Biochemist: The target is chloramphenicol phosphotransferase: MLRLHRWIVLGEFRTMSVFVLLLGFPGVGKLTIAKELGSLISAKIVDNHWFNNPILRLLDDDQTAPLPKGVWEYTGRVRQAVLDAITAYSGPSANFIFTHAGVESDERSTRTYQQFFDAARQRAAVFVPVRLLCAEEELARRVSSPARRDHLKTTDVETSRSRSQQAVVLDIPHQHALTLDVTFMSPLESAAAIRDHVARRSA

The starting minibinder is: MPYDYSMSEFLRRLVRALEKGRITPAQAERMIARYLSKSPGLTDDEQEVLEFLIKYIRDNPGDPENIIALLRFFAGN

Structure prediction before any mutation:
């Protein structure tokens, strides 16, 4: 009986599940890179917006009061529900790419990271946290409207009073962690670098 | 009701209102959340910026100078 299903068991053990977590400041291109990477490694993309939208859509149009203190706890509960569903429904070899800014308060960013890390452990998946960095001038160009992008220059950045906004991107030690500067890389080039890194960790 | 102006125009209006003391950081946070919920044409990057701003203002309500700096950065000033 067990020998009749040997190839099925071996097939499941030959291809390990990979969880890639892309961290980076808004505008670095996380979702675009995730889409390219998903094509390269056959992974499903779990957009961070899925966790926030159900909660933020409950806001009353006429409210001028601040958001409830617990709003980000509820987004965390939605995230956990999605991660639980992945564990319950996905095949043991399915690959996933998650995105997160990783720039919340230290405590919240660490808790969010832990949710993804724990989900990977529950699946015996290879967890690959990737920290994406981009030079401040290029980052400003990427987030700008088309009109601003046409006028943005190096001297404009040098005279800007804006602070470096990437200093707080979460940098959690992990054996498979990658820090990647994407300033001069296309989304496909960035995805290919990540794919190559993943291949070395999941072989 | 959809908004009829871009994220950049919206953020610039917030900067002016904050600089003149017409709104508080808590009010700015709420206005950003409302803009996010009512703007059907946001790109993925724009939505991420707005979500980040909501979280940042919540975490740093006593630092309006940094809030304004971030709003200017994403507004493209």
């Amino acid at each position: 009986m067990l020998r009749l299903h040997r190839w099925i068991v071996l097939g499941e053990f030959r291809t390990m599940s990979v969880f890639v977590l892309l961290l980076g400041f808004p505008g670095v291109g996380k979702l675009t890179i995730a889409k390219e990477l998903g094509s390269l490694i056959s992974a499903k993309i779990v957009d961070n917006h899925w966790f926030n939208n159900p909660i933020l859509r409950l806001l009353d149009d006429d409210q001028t009061a601040p958001l409830p203190k617990g709003v980000w706890e509820y987004t965390g509960r939605v995230r956990q529900a999605v991660l639980d569903a992945i564990t319950a429904y996905s095949g043991p070899s399915a690959n996933f790419i998650f995105t997160h800014a990783g720039v919340e308060s230290d405590e919240r960013s660490t808790r969010t990271y832990q949710q993804f890390f724990d989900a990977a452990r529950q699946r015996a998946a290879v967890f690959v946290p990737v920290r994406l960095l981009c030079a401040e001038e290029e980052l400003a160009r990427r987030v700008s409207s088309p009109a601003r992008r046409d006028h943005l220059k190096t001297t404009d950045v040098e005279t800007s009073r804006s602070r470096s906004q990437q200093a707080v991107v979460l940098d959690i030690p992990h054996q498979h962690a990658l820090t990647l500067d994407v300033t001069f890389m296309s989304p496909l080039e960035s995805a290919a670098a990540i794919r190559d890194h993943v291949a070395r960790r999941s072989a | 009701m959809p908004y009829d102006y871009s994220m950049s125009e919206f953020l610039r209006r917030l900067v002016r209102a904050l600089e003149k003391g017409r709104i508080t950081p808590a009010q700015a946070e709420r206005m950003i959340a409302r803009y996010l919920s009512k703007s059907p044409g946001l790109t993925d990057d724009e939505q991420e910026v707005l979500e980040f701003l909501i979280k940042y203002i919540r975490d740093n309500p006593g630092d309006p100078e940094n809030i304004i700096a971030l709003l200017r950065f994403f507004a493209g000033n």

Structural biologist: All structures and changes in binding here are predictions, not measurements.

Biochemist: What about aspartate in place of the binder's Glu48, arginine in place of Lys55 and histidine in place of Phe74?

Structural biologist: On the target, Glu48 meets Pro26 and Lys30, Lys55 meets Trp72 and Glu104, and Phe74 rests against Phe25, Pro26 and Val143. The candidate scores below the start, which remains the working design. It has no reliable pose to explain why.

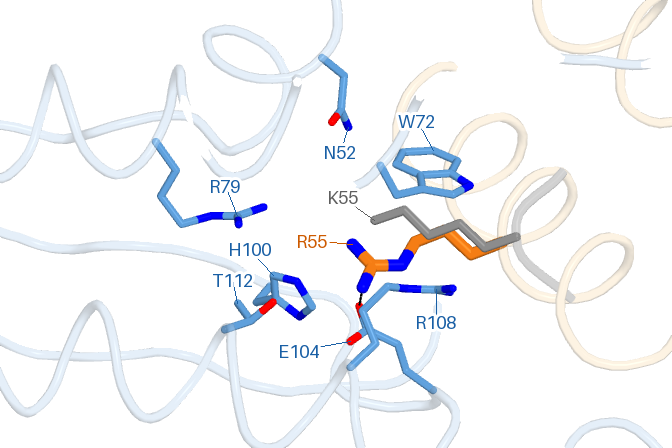
Arginine (orange) in place of Lys55 (gray), with target residues including Trp72 and Glu104 in blue. Each close-up shows one of several predicted models, with close polar atoms joined by dashes; the text counts only contacts that most of the models share.

Biochemist: And valine in place of Ser8, asparagine in place of Phe52 and methionine in place of Phe73?

Structural biologist: Ser8 has no consistent partner, while both rings lie against the target's Phe25 and nearby residues. This scores below the working design. Its placement is uncertain, but losing hydrophobic cover is a plausible cause.

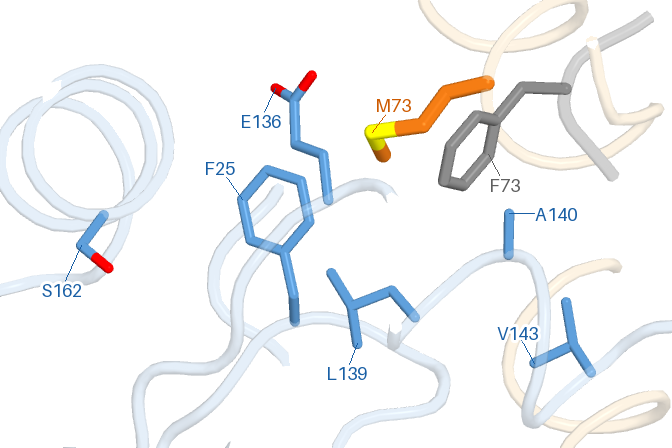
Methionine in place of Phe73, with target Phe25, Glu136, Leu139 and Ala140.

Biochemist: How about histidine in place of Gln47, leucine in place of Glu48, tryptophan in place of Phe52 and glutamine in place of Asn77?

Structural biologist: In that order, the originals contact the target's His49 and Asn53; Pro26 and Lys30; Phe25, Pro26 and Val103; and, faintly, Arg148. The candidate scores below the working design, without a dependable pose. Leucine cannot keep the salt bridge to target Lys30, though no single mutation can be blamed.

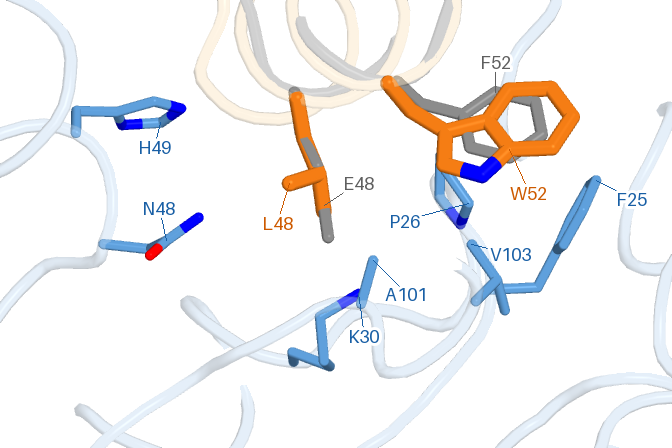
Leucine in place of Glu48 and tryptophan in place of Phe52, laid onto the earlier pose, with target Phe25, Pro26 and Lys30.

Biochemist: What does aspartate in place of Glu48 do alone?

Structural biologist: Glu48, in helix 3, touches target Pro26 and pairs with Lys30. Aspartate scores above it and enters the working design. The partners are unchanged, so contacts don't explain the gain. The first candidate's loss probably involves its other mutations.

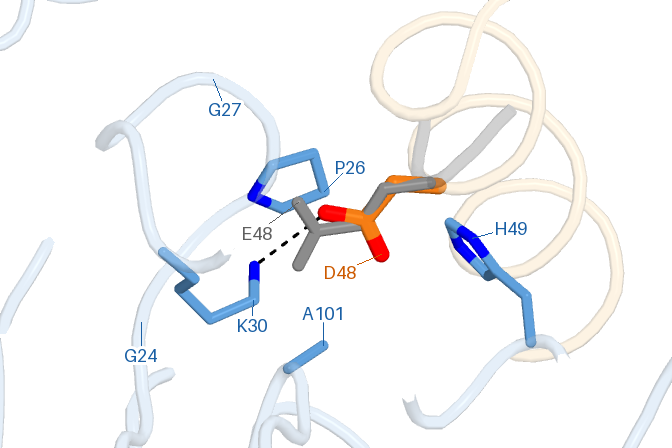
Aspartate in place of Glu48, with target Pro26 and Lys30.

Biochemist: And leucine in place of Ala33, glutamine in place of Glu46 and tyrosine in place of Arg58?

Structural biologist: Ala33 touches target Leu67, Glu46 has no regular contact, and Arg58 hydrogen-bonds to the target backbone at Pro68 and Lys69. The set scores above the working design and is kept. Leu33 reaches target Leu56, Leu59 and Asp60, Gln46 grazes target Val143, and Tyr58 lies against target Leu67, Val71 and Trp72. Fuller coverage of this largely hydrophobic surface may be the reason.

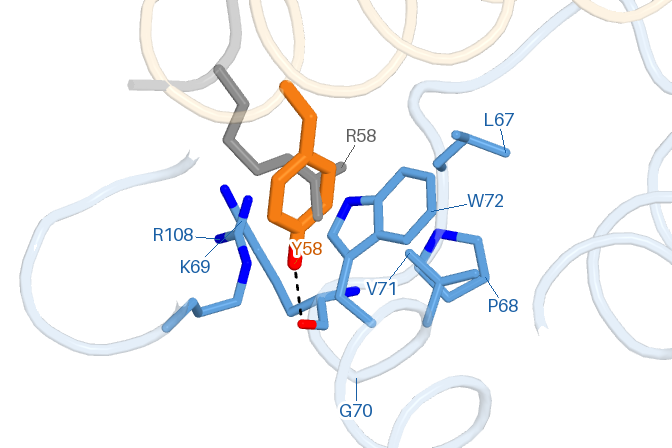
Tyrosine in place of Arg58, with target Leu67, Val71 and Trp72.

Biochemist: What about tyrosine in place of Arg34?

Structural biologist: Arg34, in helix 2, only brushes target Asp60 and Asp61. The candidate scores about level with the working design, so arginine stays. Tyrosine meets target Gln63, apparently for no net benefit.

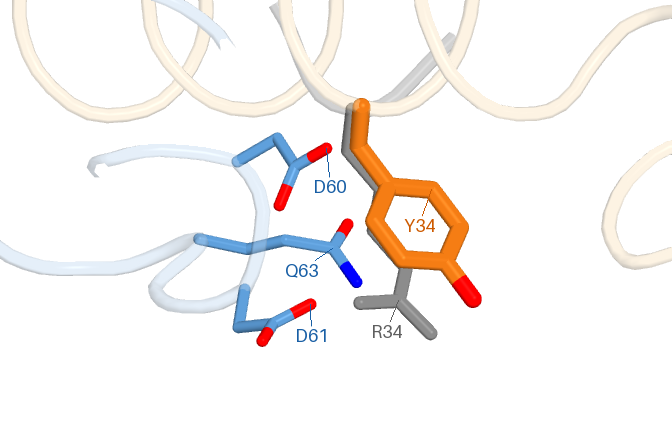
Tyrosine in place of Arg34, with target Asp60, Asp61 and Gln63.

Biochemist: And arginine in place of Glu29?

Structural biologist: Glu29, in the same helix, leans on target Leu67. Arginine scores below it and is dropped. That contact survives, but binder Ala26 leaves target Pro66, and binder Arg30 loses hydrogen bonds to the target backbone. A positive charge beside Arg30 may unsettle it.

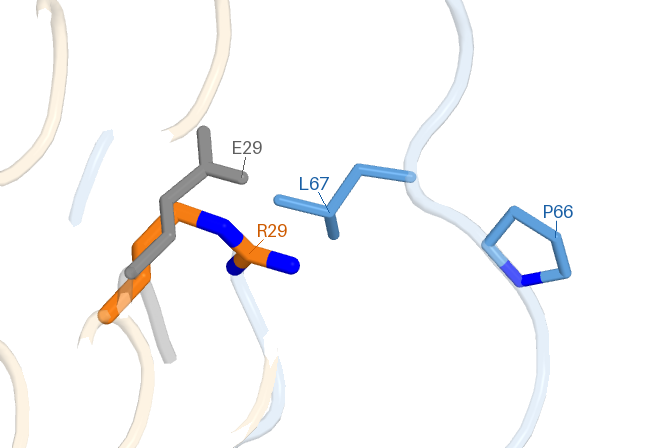
Arginine in place of Glu29, with target Pro66 and Leu67.

Biochemist: How does phenylalanine in place of Ser37 fare?

Structural biologist: Ser37, further along helix 2, hydrogen-bonds to target Asp60. Scoring above the working design, this candidate replaces it. The ring spreads across target Asn53, Leu56, Arg57 and Asp60, probably burying enough surface to outweigh the lost bond.

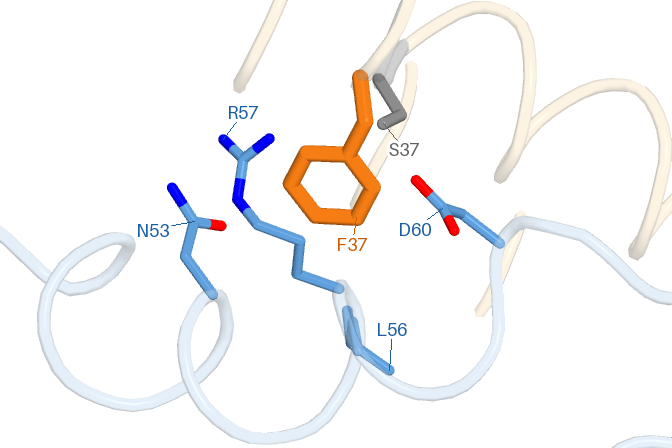
Phenylalanine in place of Ser37, with target Asn53, Leu56, Arg57 and Asp60.

Biochemist: What about tyrosine in place of Leu36, arginine in place of Lys38 and aspartate in place of Asn77?

Structural biologist: Only Lys38 has steady partners, target Asp60 and Asp61. The trio scores above the working design and carries forward. Tyr36 hydrogen-bonds to target Asn53, Arg38 forms salt bridges with target Asp60 and Asp62, and Asp77 stays free. Adding a polar contact while still matching the acidic loop may help.

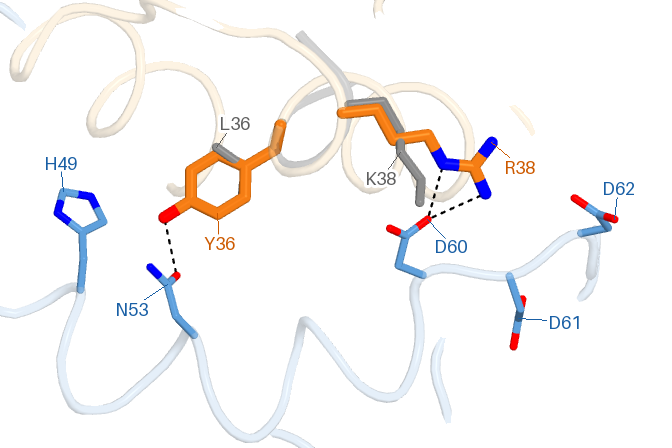
Arginine in place of Lys38 and tyrosine in place of Leu36, with target Asn53, Asp60 and Asp62.

Biochemist: And glutamine in place of Glu29, alanine in place of both Ser39 and Val49, and valine in place of Phe52?

Structural biologist: Glu29 touches target Leu67, Ser39 has no firm contact, Val49 meets target Pro26, and Phe52 covers target Phe25, Pro26 and Val103. Together the mutations score above the working design, and all are adopted. Gln29 adds a hydrogen bond to target Leu67's backbone. Ala49 and Val52 keep their partners, except Phe25. Smaller side chains may let helix 3 settle closer, since binder Asp45 and Gln46 gain bonds to the target backbone at Gly27 and Val143.

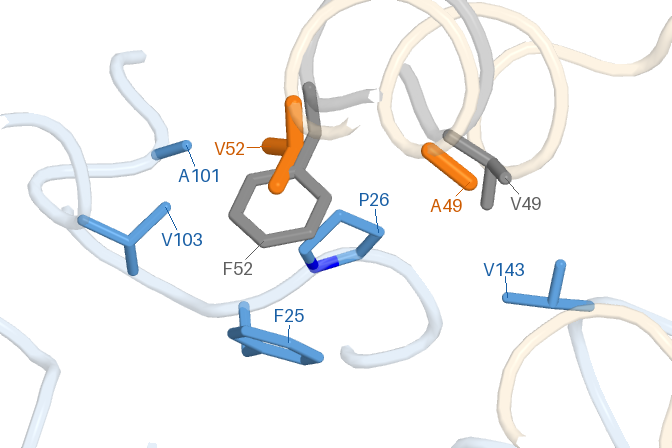
Valine in place of Phe52 and alanine in place of Val49, with target Phe25, Pro26 and Val103.

Biochemist: How about valine in place of Ile32, lysine in place of Pro40 and glutamine in place of Glu51?

Structural biologist: Only Glu51 consistently engages the target, at His49 and Asn52. The candidate scores much the same, leaving the working design unchanged. Gln51 adds a hydrogen bond to target Asn53 with no evident payoff.

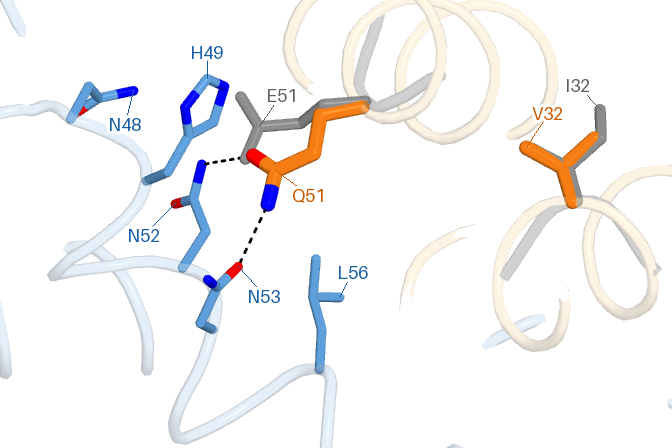
Glutamine in place of Glu51 and valine in place of Ile32, with target His49, Asn52 and Asn53.

Biochemist: What of lysine in place of Arg30, tyrosine in place of both Phe37 and Arg38, and aspartate in place of Phe74?

Structural biologist: Arg30 grips the target's backbone between Leu59 and Pro66 and pairs with its Asp61. Phe37 covers the patch around target Leu56, Arg38 pairs with target Asp60, and Phe74 meets target Phe25, Pro26 and Val143. This scores far below the working design. Lys30 and both tyrosines make hydrogen bonds, but both salt bridges vanish, and Asp74 merely skims target Val143 and Ser144. Lost charge pairing and lost hydrophobic contact could both contribute.

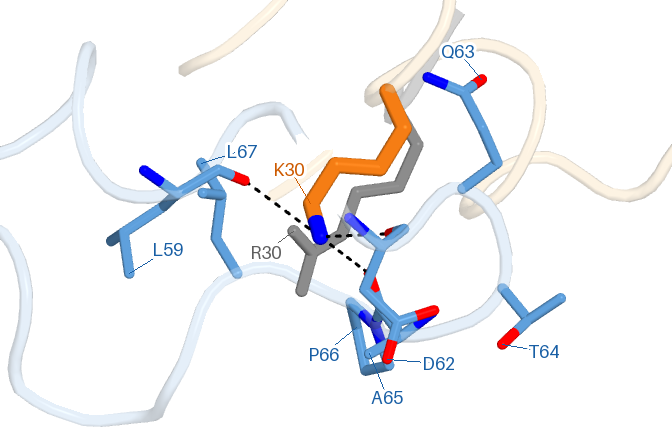
Lysine in place of Arg30, with target Leu59, Asp62, Gln63 and Ala65.

Biochemist: And valine in place of Ser8 alone?

Structural biologist: Ser8, in helix 1, now just reaches target Ser144. The result is roughly a tie, so serine stays. Valine sits more fully against Ser144, seemingly a peripheral contact. That suggests the second candidate suffers from its mutations at 52 or 73.

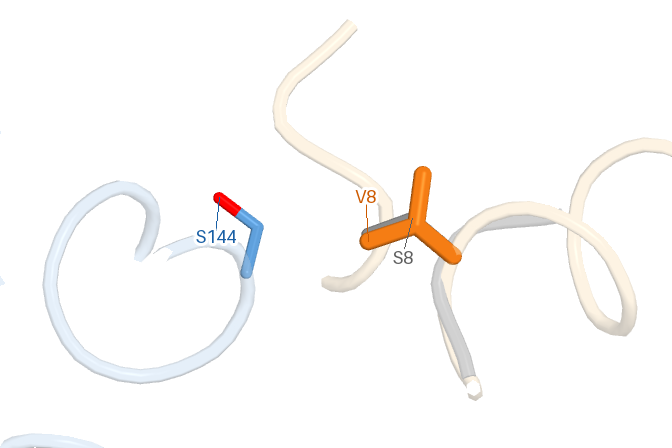
Valine in place of Ser8, with target Ser144.

Biochemist: What about leucine in place of Phe37, and asparagine in place of each of Asp45, Gln47 and Tyr58?

Structural biologist: The rings cover the target's Leu56 and Trp72 patches, Asp45 bonds to its backbone at Gly27 and Gly29, and Gln47 brushes its His49. The candidate scores below the working design. Asn45 and Asn47 keep those contacts, but Leu37 loses target Asn53 and Leu56, and Asn58 trades ring packing for hydrogen bonds. Reduced aromatic coverage is a likely cause.

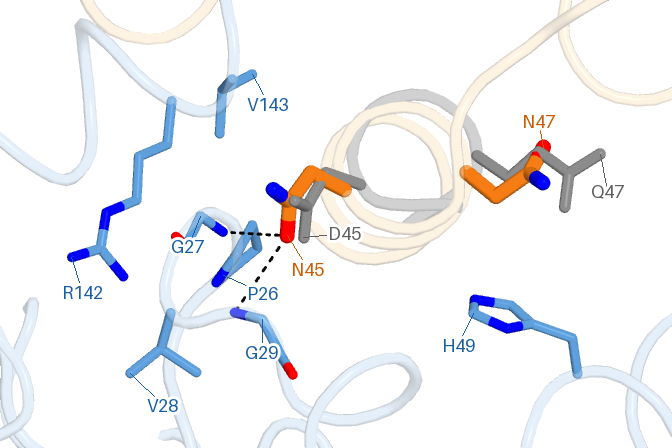
Asparagine in place of Asp45 and Gln47, with target Gly27, Gly29 and His49.

Biochemist: And glutamine in place of Glu51, proline in place of Lys55 and serine in place of Ala69?

Structural biologist: Glu51 meets target His49 and Asn52, Lys55 lies on target Trp72 and pairs with Glu104, and Ala69 has no stable partner. This scores about even with the working design and isn't kept. Gln51 again adds target Asn53, Ser69 grazes target Gln165, and Pro55 retains both neighbors without the salt bridge. Proline usually strains helices, and the contacts don't clearly explain its tolerance.

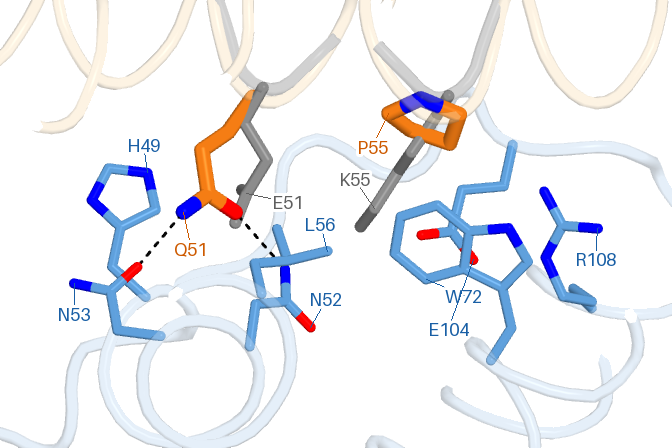
Glutamine in place of Glu51 and proline in place of Lys55, with target Asn52, Asn53, Trp72 and Glu104.

Biochemist: Which design is best overall?

Structural biologist: The tenth candidate, which scores far above the start in predicted binding and has a confidently modelled interface: MPYDYSMSEFLRRLVRALEKGRITPAQAQRMILRYYFRAPGLTDDQQDALEVLIKYIYDNPGDPENIIALLRFFAGD

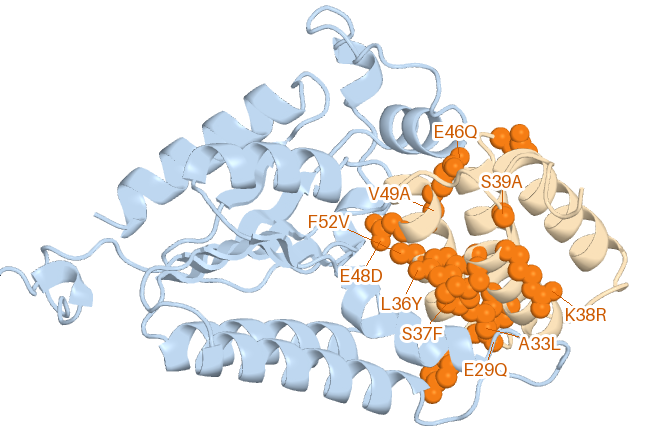
The final complex, with the target pale blue, the binder pale orange and side chains differing from the start as orange spheres.

Biochemist: So what does this target want from a binder?

Structural biologist: The predictions favor broad hydrophobic coverage: binder Leu33 and Phe37 around target Leu59 and Leu56, Tyr58 on target Leu67, Val71 and Trp72, and Phe73 and Phe74 around target Phe25. Beside target Pro26, small nonpolar side chains at binder positions 49 and 52 suffice.

They also favor matched charges, with Asp48 facing target Lys30, and Arg30 and Arg38 facing the target's acidic loop. Binder Gln29, Tyr36, Asp45 and Gln46 supply hydrogen bonds.

They argue against arginine at 29, and against combinations that strip the rings from 37 and 58, remove those salt bridges, or put polar residues at 52 or 74. Among the gains, only Asp48 and Phe37 are tested alone, so the rest have support only as groups.